Antibody Fv design against a glutathione S-transferase-like protein

The target was a glutathione S-transferase-like protein from Gonapodya prolifera. The site lay in its N-terminal part, across a short helix and the neighbouring loops and strands. All structures and binding effects were computed, not measured, and may be mistaken.

Target sequence: MAPNLTLYFSVGSCSGASYLALKVAKIPFTAIRADTKTHKIVATGEDYYQINPKGAVPSLFIDGDLLTENAAILPYIADLAPEAKLAPAAGTPLRYKLHEALSEVGVDLHKLGFGALFNPALQGEARDAQVAKLHGYLKRFDTKLSKNKWLLGETLSVADFYAAVCFSWGAFLKISYDDYPNIVRYQKDFDAVPGIAEAKAEWLSGGPKA

Starting Fv: VH: EVQLQQSGPELVKPGASVKMSCKASGYFSTSFYMHWVKQKPGQGLEWIGYISQYRGEIKYNEKFKGKATLTSDKSSSTAYMELSSLTSEDSAVYYCARLGHVSYWGQGTLVTVSA VL: DIVMTQSPATLSVTPGDRVSLSCRASQSIKIGLHWYRQKSHESPRLLIKYASQLDSGIPSRFSGSGSGSDFTLSINSVEPEDVGVYYCQNVSTDSATFGSGTKLEIK

Predicted structure:
Amino acid sequence: MAPNLTLYFSVGSCSGASYLALKVAKIPFTAIRADTKTHKIVATGEDYYQINPKGAVPSLFIDGDLLTENAAILPYIADLAPEAKLAPAAGTPLRYKLHEALSEVGVDLHKLGFGALFNPALQGEARDAQVAKLHGYLKRFDTKLSKNKWLLGETLSVADFYAAVCFSWGAFLKISYDDYPNIVRYQKDFDAVPGIAEAKAEWLSGGPKA
Amino acid sequence: EVQLQQSGPELVKPGASVKMSCKASGYFSTSFYMHWVKQKPGQGLEWIGYISQYRGEIKYNEKFKGKATLTSDKSSSTAYMELSSLTSEDSAVYYCARLGHVSYWGQGTLVTVSA
Amino acid sequence: DIVMTQSPATLSVTPGDRVSLSCRASQSIKIGLHWYRQKSHESPRLLIKYASQLDSGIPSRFSGSGSGSDFTLSINSVEPEDVGVYYCQNVSTDSATFGSGTKLEIK
């Protein structure tokens, strides 16, 4: 029996990885937009802290049970639709390389690299230092991608959904990727995945039209 | 699955106080807002307030300020409500509930105020 | 604060009847409305969330509609097990305001 899924997401955030994965895997779900600056559900005005006490997106309800964090949600999505081939099977050695990649994306790229740059109070020398730190992480990922088409090698996985969303923040933050040709190639490869362009347009417009 | 187990019925005298409990079982039970709701016999549902231990936030319905006091114990996943200066108007079933996207309700605690 | 007004107060029906219960908010709550049924001596059970979404395990004879300030719960063929009191709840704010209830009875 297929689970009843509801994804709480926001436009432009890391929750896009889960949104895109659900769409590409063709898994039915209800999408509910939260505004993480006001902590309100857009369609209802409901306090988002009532939904997720951390106030963060994504939040995935699975038949009423709450699951949070892309690193947990993305493997769950992949396992619901194994025919979409978005993750190695549980219990195989390559599966745990997926978990390693998700952790590196979430910790290194997302939180340590990009995270502080979204705070408008971070300015001057402190901002310059954070940008330099981000470039260090970008270089490490670019080197990995010089040897592999995708983070796990030749096959796409849900780790790539997370990384691609994070890399898209570079343009928003005006971070040059001139020194990262493999990240640029990776972005083009991800955008060419069947279903991504349509799913991304829907996500960035605020979710499905009624 | 989240379950909410409330303390047993209370028979109390006017002017006394009573403290009831709501123990949540299941993952992240102390991280959610816990609502309290009053229902007098044969009457509707009246919201008392909520407590969120994770956020350190408490909100009361103005009608219940000074009557109800909400607290919680993170280590035992238990929320508490104390009712003070009891009168016959406080005789009711009191529910704890997680509300919002999902709905989980305790079984209710009957409070009877009798001289 | 937002006041939730339900009508009718009591509705007496025959099994198989199609019924509609009304809930009105004192100001717009968009789709921030839930519906509950409380059977005698039981805790309330969530039926419909966000005005129109059936909760898991709720029979398809139940449906919800409306947005803004006017909302309807419909039962397209009442069964004897549907006896109880139906409450609407505002979820558009952090205060969980309930309507006064509609009692559904079988003749």

Numbering is sequential along each chain. Binder residues are marked VH or VL; all others are the target's. Each variant was compared with the parent sequence, the best design up to that point.

1. The first variant had arginine in place of VH Tyr33, phenylalanine in place of VH Leu99 and asparagine in place of VH Val102. The tyrosine had lain against Tyr49 and Gln50, the valine against Phe61 and Gly64, and the leucine had made no lasting contact. The variant was predicted to bind better and became the parent. VH Arg33 formed a salt bridge with Asp47, VH Asn102 hydrogen-bonded to the Gly64 backbone, and VH Phe99 grazed Gln50. Pairing an acidic side chain and a backbone group with polar partners plausibly helped.

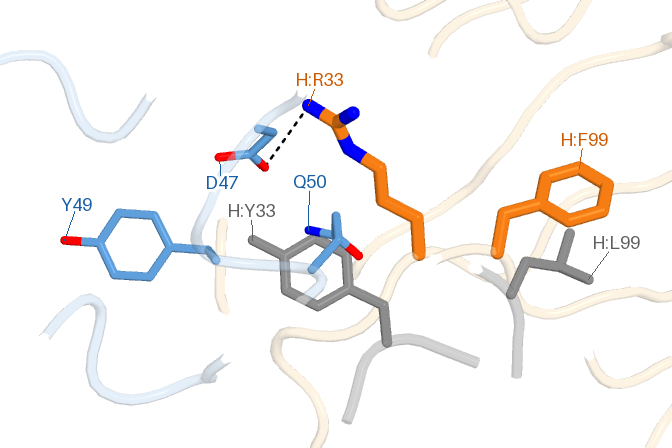
VH Tyr33 to arginine and VH Leu99 to phenylalanine (old side chains gray, new ones orange), with target Asp47, Tyr49 and Gln50 in blue. In every panel, a dashed line is a polar contact in that particular model; the text goes by what most predictions agree on, which may be fewer bonds.

2. Tyrosine in place of VH Phe32 was combined with valine in place of VL Ile31 and aspartate in place of VL Gly32. The old residues had touched Gln50 and Pro53, Ala43, and (lightly) Thr44, respectively. This variant ranked far worse and could not be placed reliably on the target. The aspartate may have crowded the loop around Thr44, but no edit was isolated.

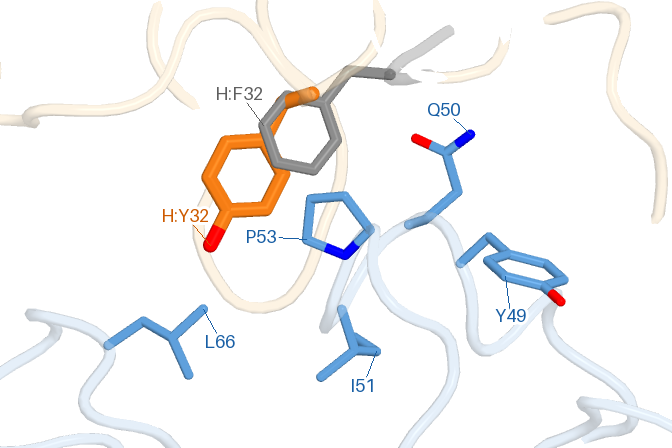
VH Phe32 to tyrosine, near target Gln50, Pro53 and Leu66.

3. Tyrosine was put in place of VH Arg33, the partner of Asp47; histidine in place of VH Arg55, which lay against Tyr49; and valine in place of VL Ile31, beside Ala43. The result was expected to be a much weaker binder. Its position on the target was uncertain, perhaps because two positive charges had been removed near an acidic loop.

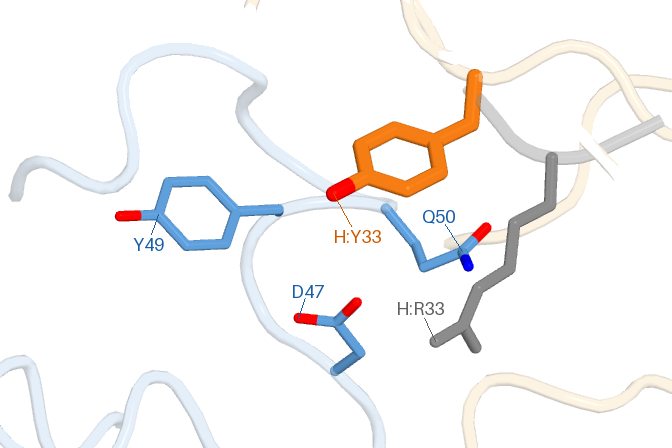
VH Arg33 to tyrosine, near target Asp47, Tyr49 and Gln50.

4. This variant carried alanine in place of VH Ser29, valine in place of VH His101 and leucine in place of VL Asp94. Only the histidine had made steady contacts, touching Thr6, Tyr8 and Phe61 and hydrogen-bonding to Tyr8. The edits were predicted to be strongly deleterious, and no dependable complex emerged. Valine offers neither a ring nor a side-chain hydrogen bond, making it the likeliest cause.

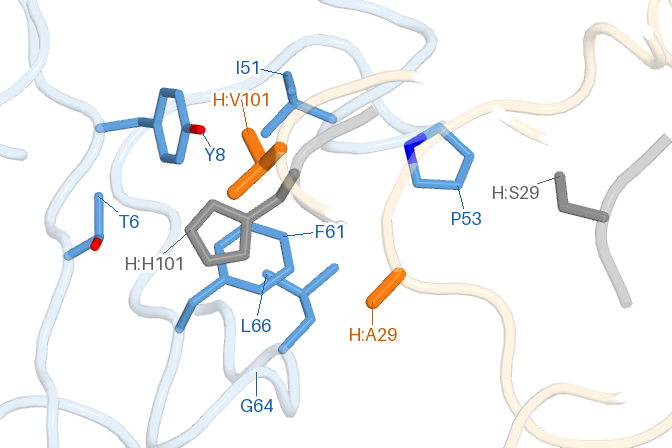
VH His101 to valine and VH Ser29 to alanine, with target Thr6, Tyr8 and Phe61.

5. Aspartate in place of VH Ser31, which touched Pro53, accompanied leucine in place of VH Asn102, which bonded to the Gly64 backbone. The variant was predicted to bind far worse, with no well-defined orientation. Leucine could not supply that hydrogen bond, a possible reason.

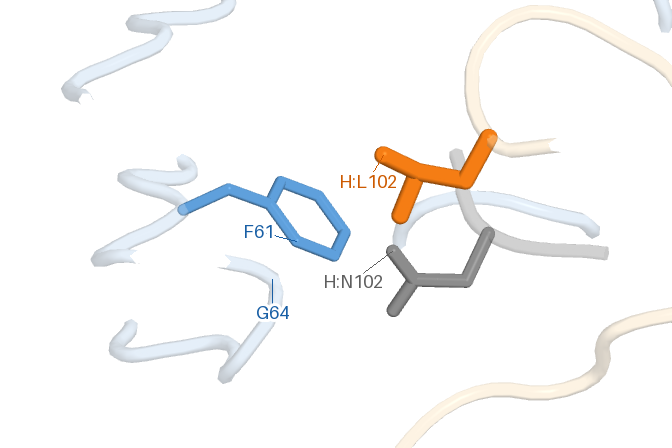
VH Asn102 to leucine, near target Phe61 and Gly64.

6. Tyrosine in place of VH Arg33 and valine in place of VH Asn102 restored the starting residues where the parent bonded to Asp47 and Gly64. The variant ranked much worse. The tyrosine again met Tyr49 and Gln50, and the valine touched Gly64, but the salt bridge and the hydrogen bond to Gly64 were gone. Since VH Phe99 remained, the earlier gain probably required one or both polar residues.

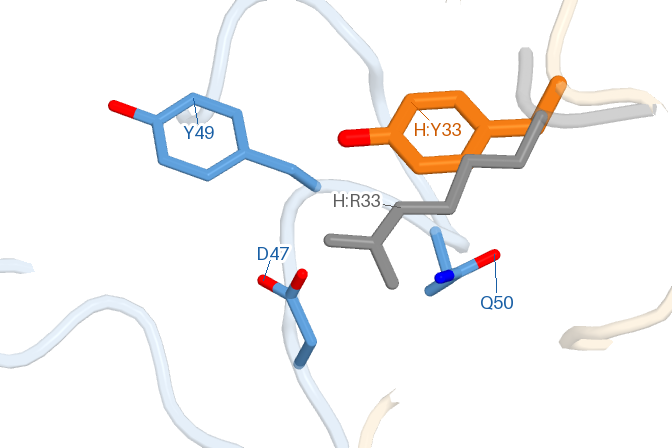
VH Arg33 to tyrosine, with target Asp47, Tyr49 and Gln50.

7. The edits were serine in place of VL Tyr50, aspartate in place of VL Val91 and threonine in place of VL Ser92. The tyrosine had hydrogen-bonded to Tyr8 and Glu46 and touched Ile32 and Thr44; the other two had skimmed the loop from Thr44 to Glu46. Together the edits were predicted to be neutral, and the parent was kept. The new residues made little contact, but VL His34 gained a hydrogen bond to Glu46, possibly compensating for the tyrosine.

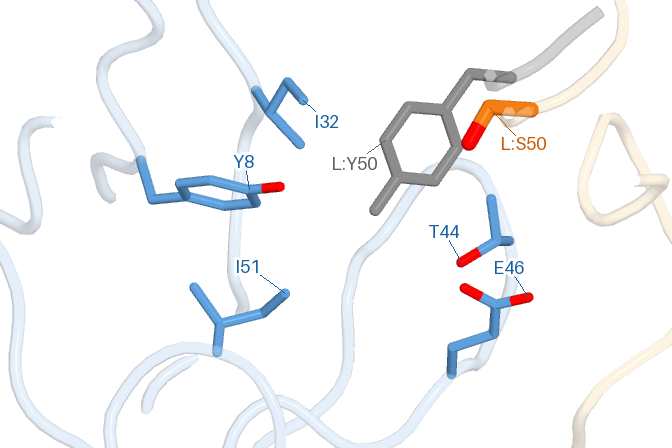
VL Tyr50 to serine, near target Tyr8, Ile32, Thr44 and Glu46.

8. Threonine in place of VH Ser31, next to Pro53, was paired with isoleucine in place of VH Gly100, which had brushed Glu46, Gln50 and Ile51. This variant was expected to be a far weaker binder and lacked a trustworthy placement. A branched side chain may have restricted CDR-H3 where glycine had allowed a close approach.

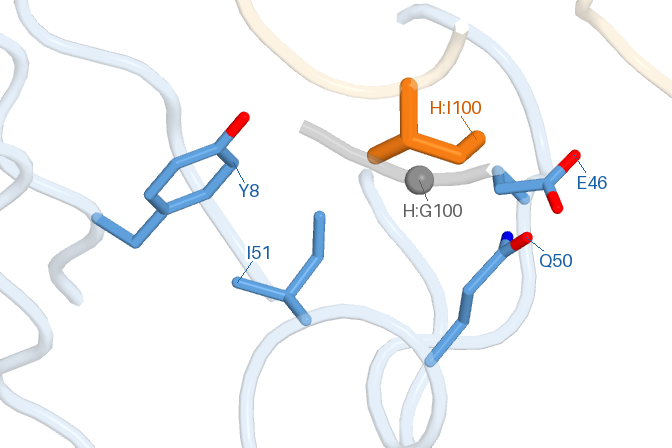
VH Gly100 to isoleucine, near target Glu46, Gln50 and Ile51.

9. This variant had phenylalanine in place of VH Ser29, aspartate in place of VH Ser31 and threonine in place of VL Ile31. The first serine had had no steady partner, the second had touched Pro53, and the isoleucine Ala43. It was predicted to bind far better and became the parent. The Fv shifted, moving VH Phe32 onto the hydrophobic Phe61 and Leu66. VL Thr31 made two hydrogen bonds to the Ala43 backbone, one through its own backbone and one presumably through its hydroxyl. VH Asp31 grazed Pro53 and Leu66, and VH Phe29 made no lasting contact. The new bonds and repacking may both have helped. Aspartate's presence here also pointed to the leucine as the problem in variant 5.

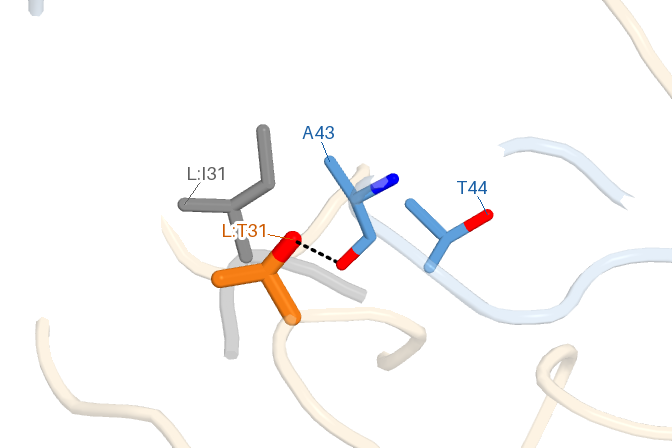
VL Ile31 to threonine, near target Ala43 and Thr44.

10. Tyrosine in place of VH Arg33, valine in place of VH Asn102 and isoleucine in place of VL Thr31 were tested together. The old residues had bridged to Asp47, grazed Gly64 and bonded twice to Ala43, respectively. The combination was predicted to be strongly deleterious. The tyrosine still touched Tyr49 and Gln50, the valine lost contact, and the isoleucine kept only the backbone-to-backbone bond of the two. Nonpolar contact apparently could not replace the polar pairings.

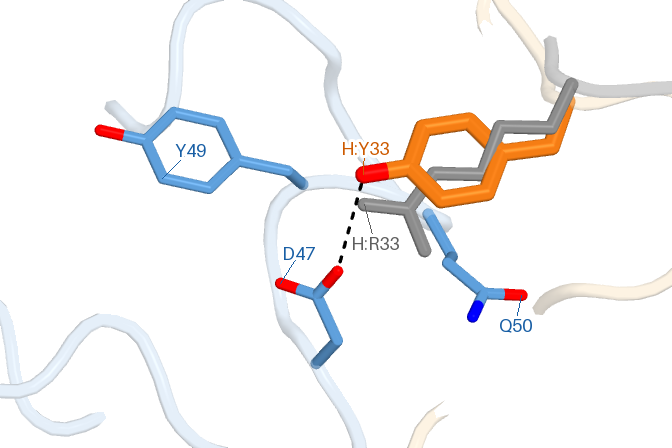
VH Arg33 to tyrosine, beside target Asp47, Tyr49 and Gln50.

11. Leucine was introduced in place of both VH Tyr54, which covered Pro53 and Lys54, and VL Tyr50, which touched Thr44 and hydrogen-bonded to Glu46. The variant ranked far worse. VH Leu54 reached only Pro53, and VL Leu50 just brushed Thr44. Unlike in variant 7, Glu46 gained no substitute partner, which may have mattered alongside the lost Lys54 contact.

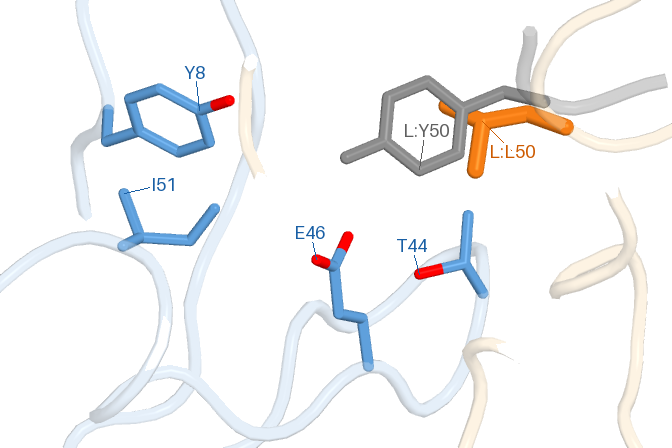
VL Tyr50 to leucine, near target Tyr8, Thr44 and Glu46.

12. Isoleucine in place of VH Ser103, which had no steady target contact, came with serine in place of VL Thr93, which lightly touched Gly45. The variant was expected to be a stronger binder and became the parent. The contacts were unchanged and did not explain the gain.

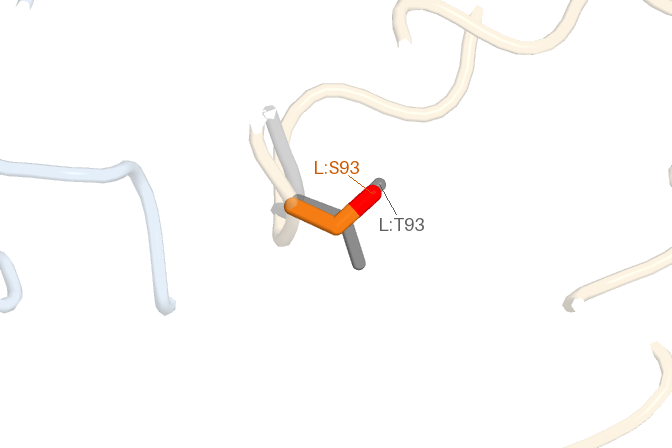
VL Thr93 to serine, with no target residue close enough to draw.

13. This variant had methionine in place of VH Phe32, valine in place of VH Tyr54 and threonine in place of VL Ser92. These had lain against Phe61 and Leu66, Pro53 and Lys54, and Gly45, respectively. It was predicted to bind much worse. All three kept those partners, and the threonine added a hydrogen bond from its backbone to Lys40. The two aromatic rings may have fitted more fully than their replacements.

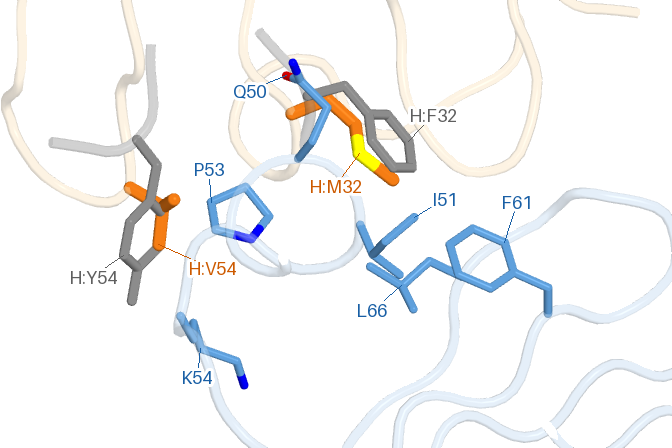
VH Phe32 to methionine and VH Tyr54 to valine, near target Pro53, Lys54, Phe61 and Leu66.

14. Tyrosine in place of VH Arg98, which grazed Gly64, was combined with isoleucine in place of VH Gly100, close to Glu46, Gln50 and Ile51. The variant ranked worse. The tyrosine made no steady contact. The isoleucine pressed against all three neighbours, while VH Asp31 and VH Phe32 left Leu66 and VH Arg33 left Tyr49, suggesting that its bulk displaced CDR-H1.

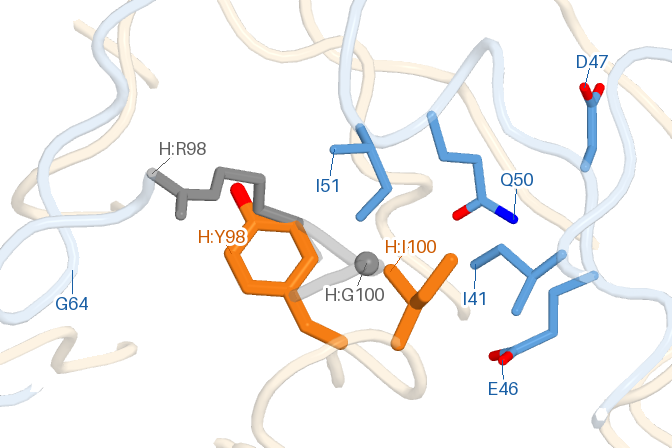
VH Gly100 to isoleucine and VH Arg98 to tyrosine, with target Glu46, Gln50, Ile51 and Gly64.

Variant 12, carrying the edits of variants 1 and 9 as well as its own, was the best design. It was predicted to bind far better than the starting Fv, with a confidently modelled interface.

Final Fv: VH: EVQLQQSGPELVKPGASVKMSCKASGYFFTDFRMHWVKQKPGQGLEWIGYISQYRGEIKYNEKFKGKATLTSDKSSSTAYMELSSLTSEDSAVYYCARFGHNIYWGQGTLVTVSA VL: DIVMTQSPATLSVTPGDRVSLSCRASQSIKTGLHWYRQKSHESPRLLIKYASQLDSGIPSRFSGSGSGSDFTLSINSVEPEDVGVYYCQNVSSDSATFGSGTKLEIK

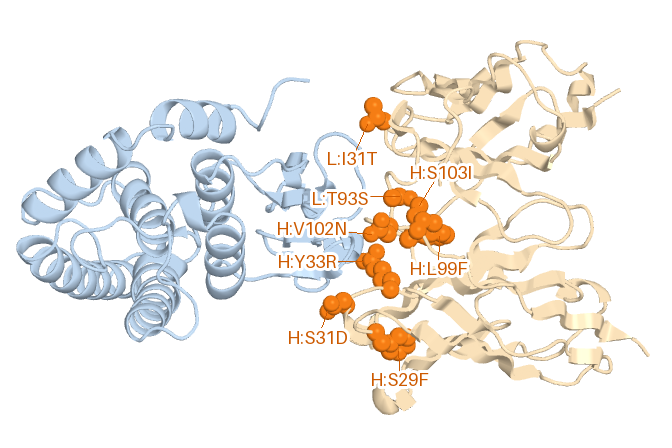
The final complex, with the target pale blue, the binder pale orange and side chains that differ from the start as orange spheres.

The predictions favored polar partners for the target's acidic loop and exposed backbone: arginine at VH 33 for Asp47, threonine at VL 31 for Ala43, and a hydrogen-bond donor for Glu46, such as VL Tyr50. Asparagine at VH 102 accompanied these, although its bond to Gly64 did not persist. Ring-bearing side chains were favored on the rest of the site: VH Phe32 against Phe61 and Leu66, VH Tyr54 against Pro53 and Lys54, and VH His101 against Tyr8 and Phe61. The predictions disfavored bulk at VH 100, replacing those VH rings with non-aromatic side chains, and exchanging the polar partners for hydrophobic ones. Because every variant combined edits, these preferences remained inferences.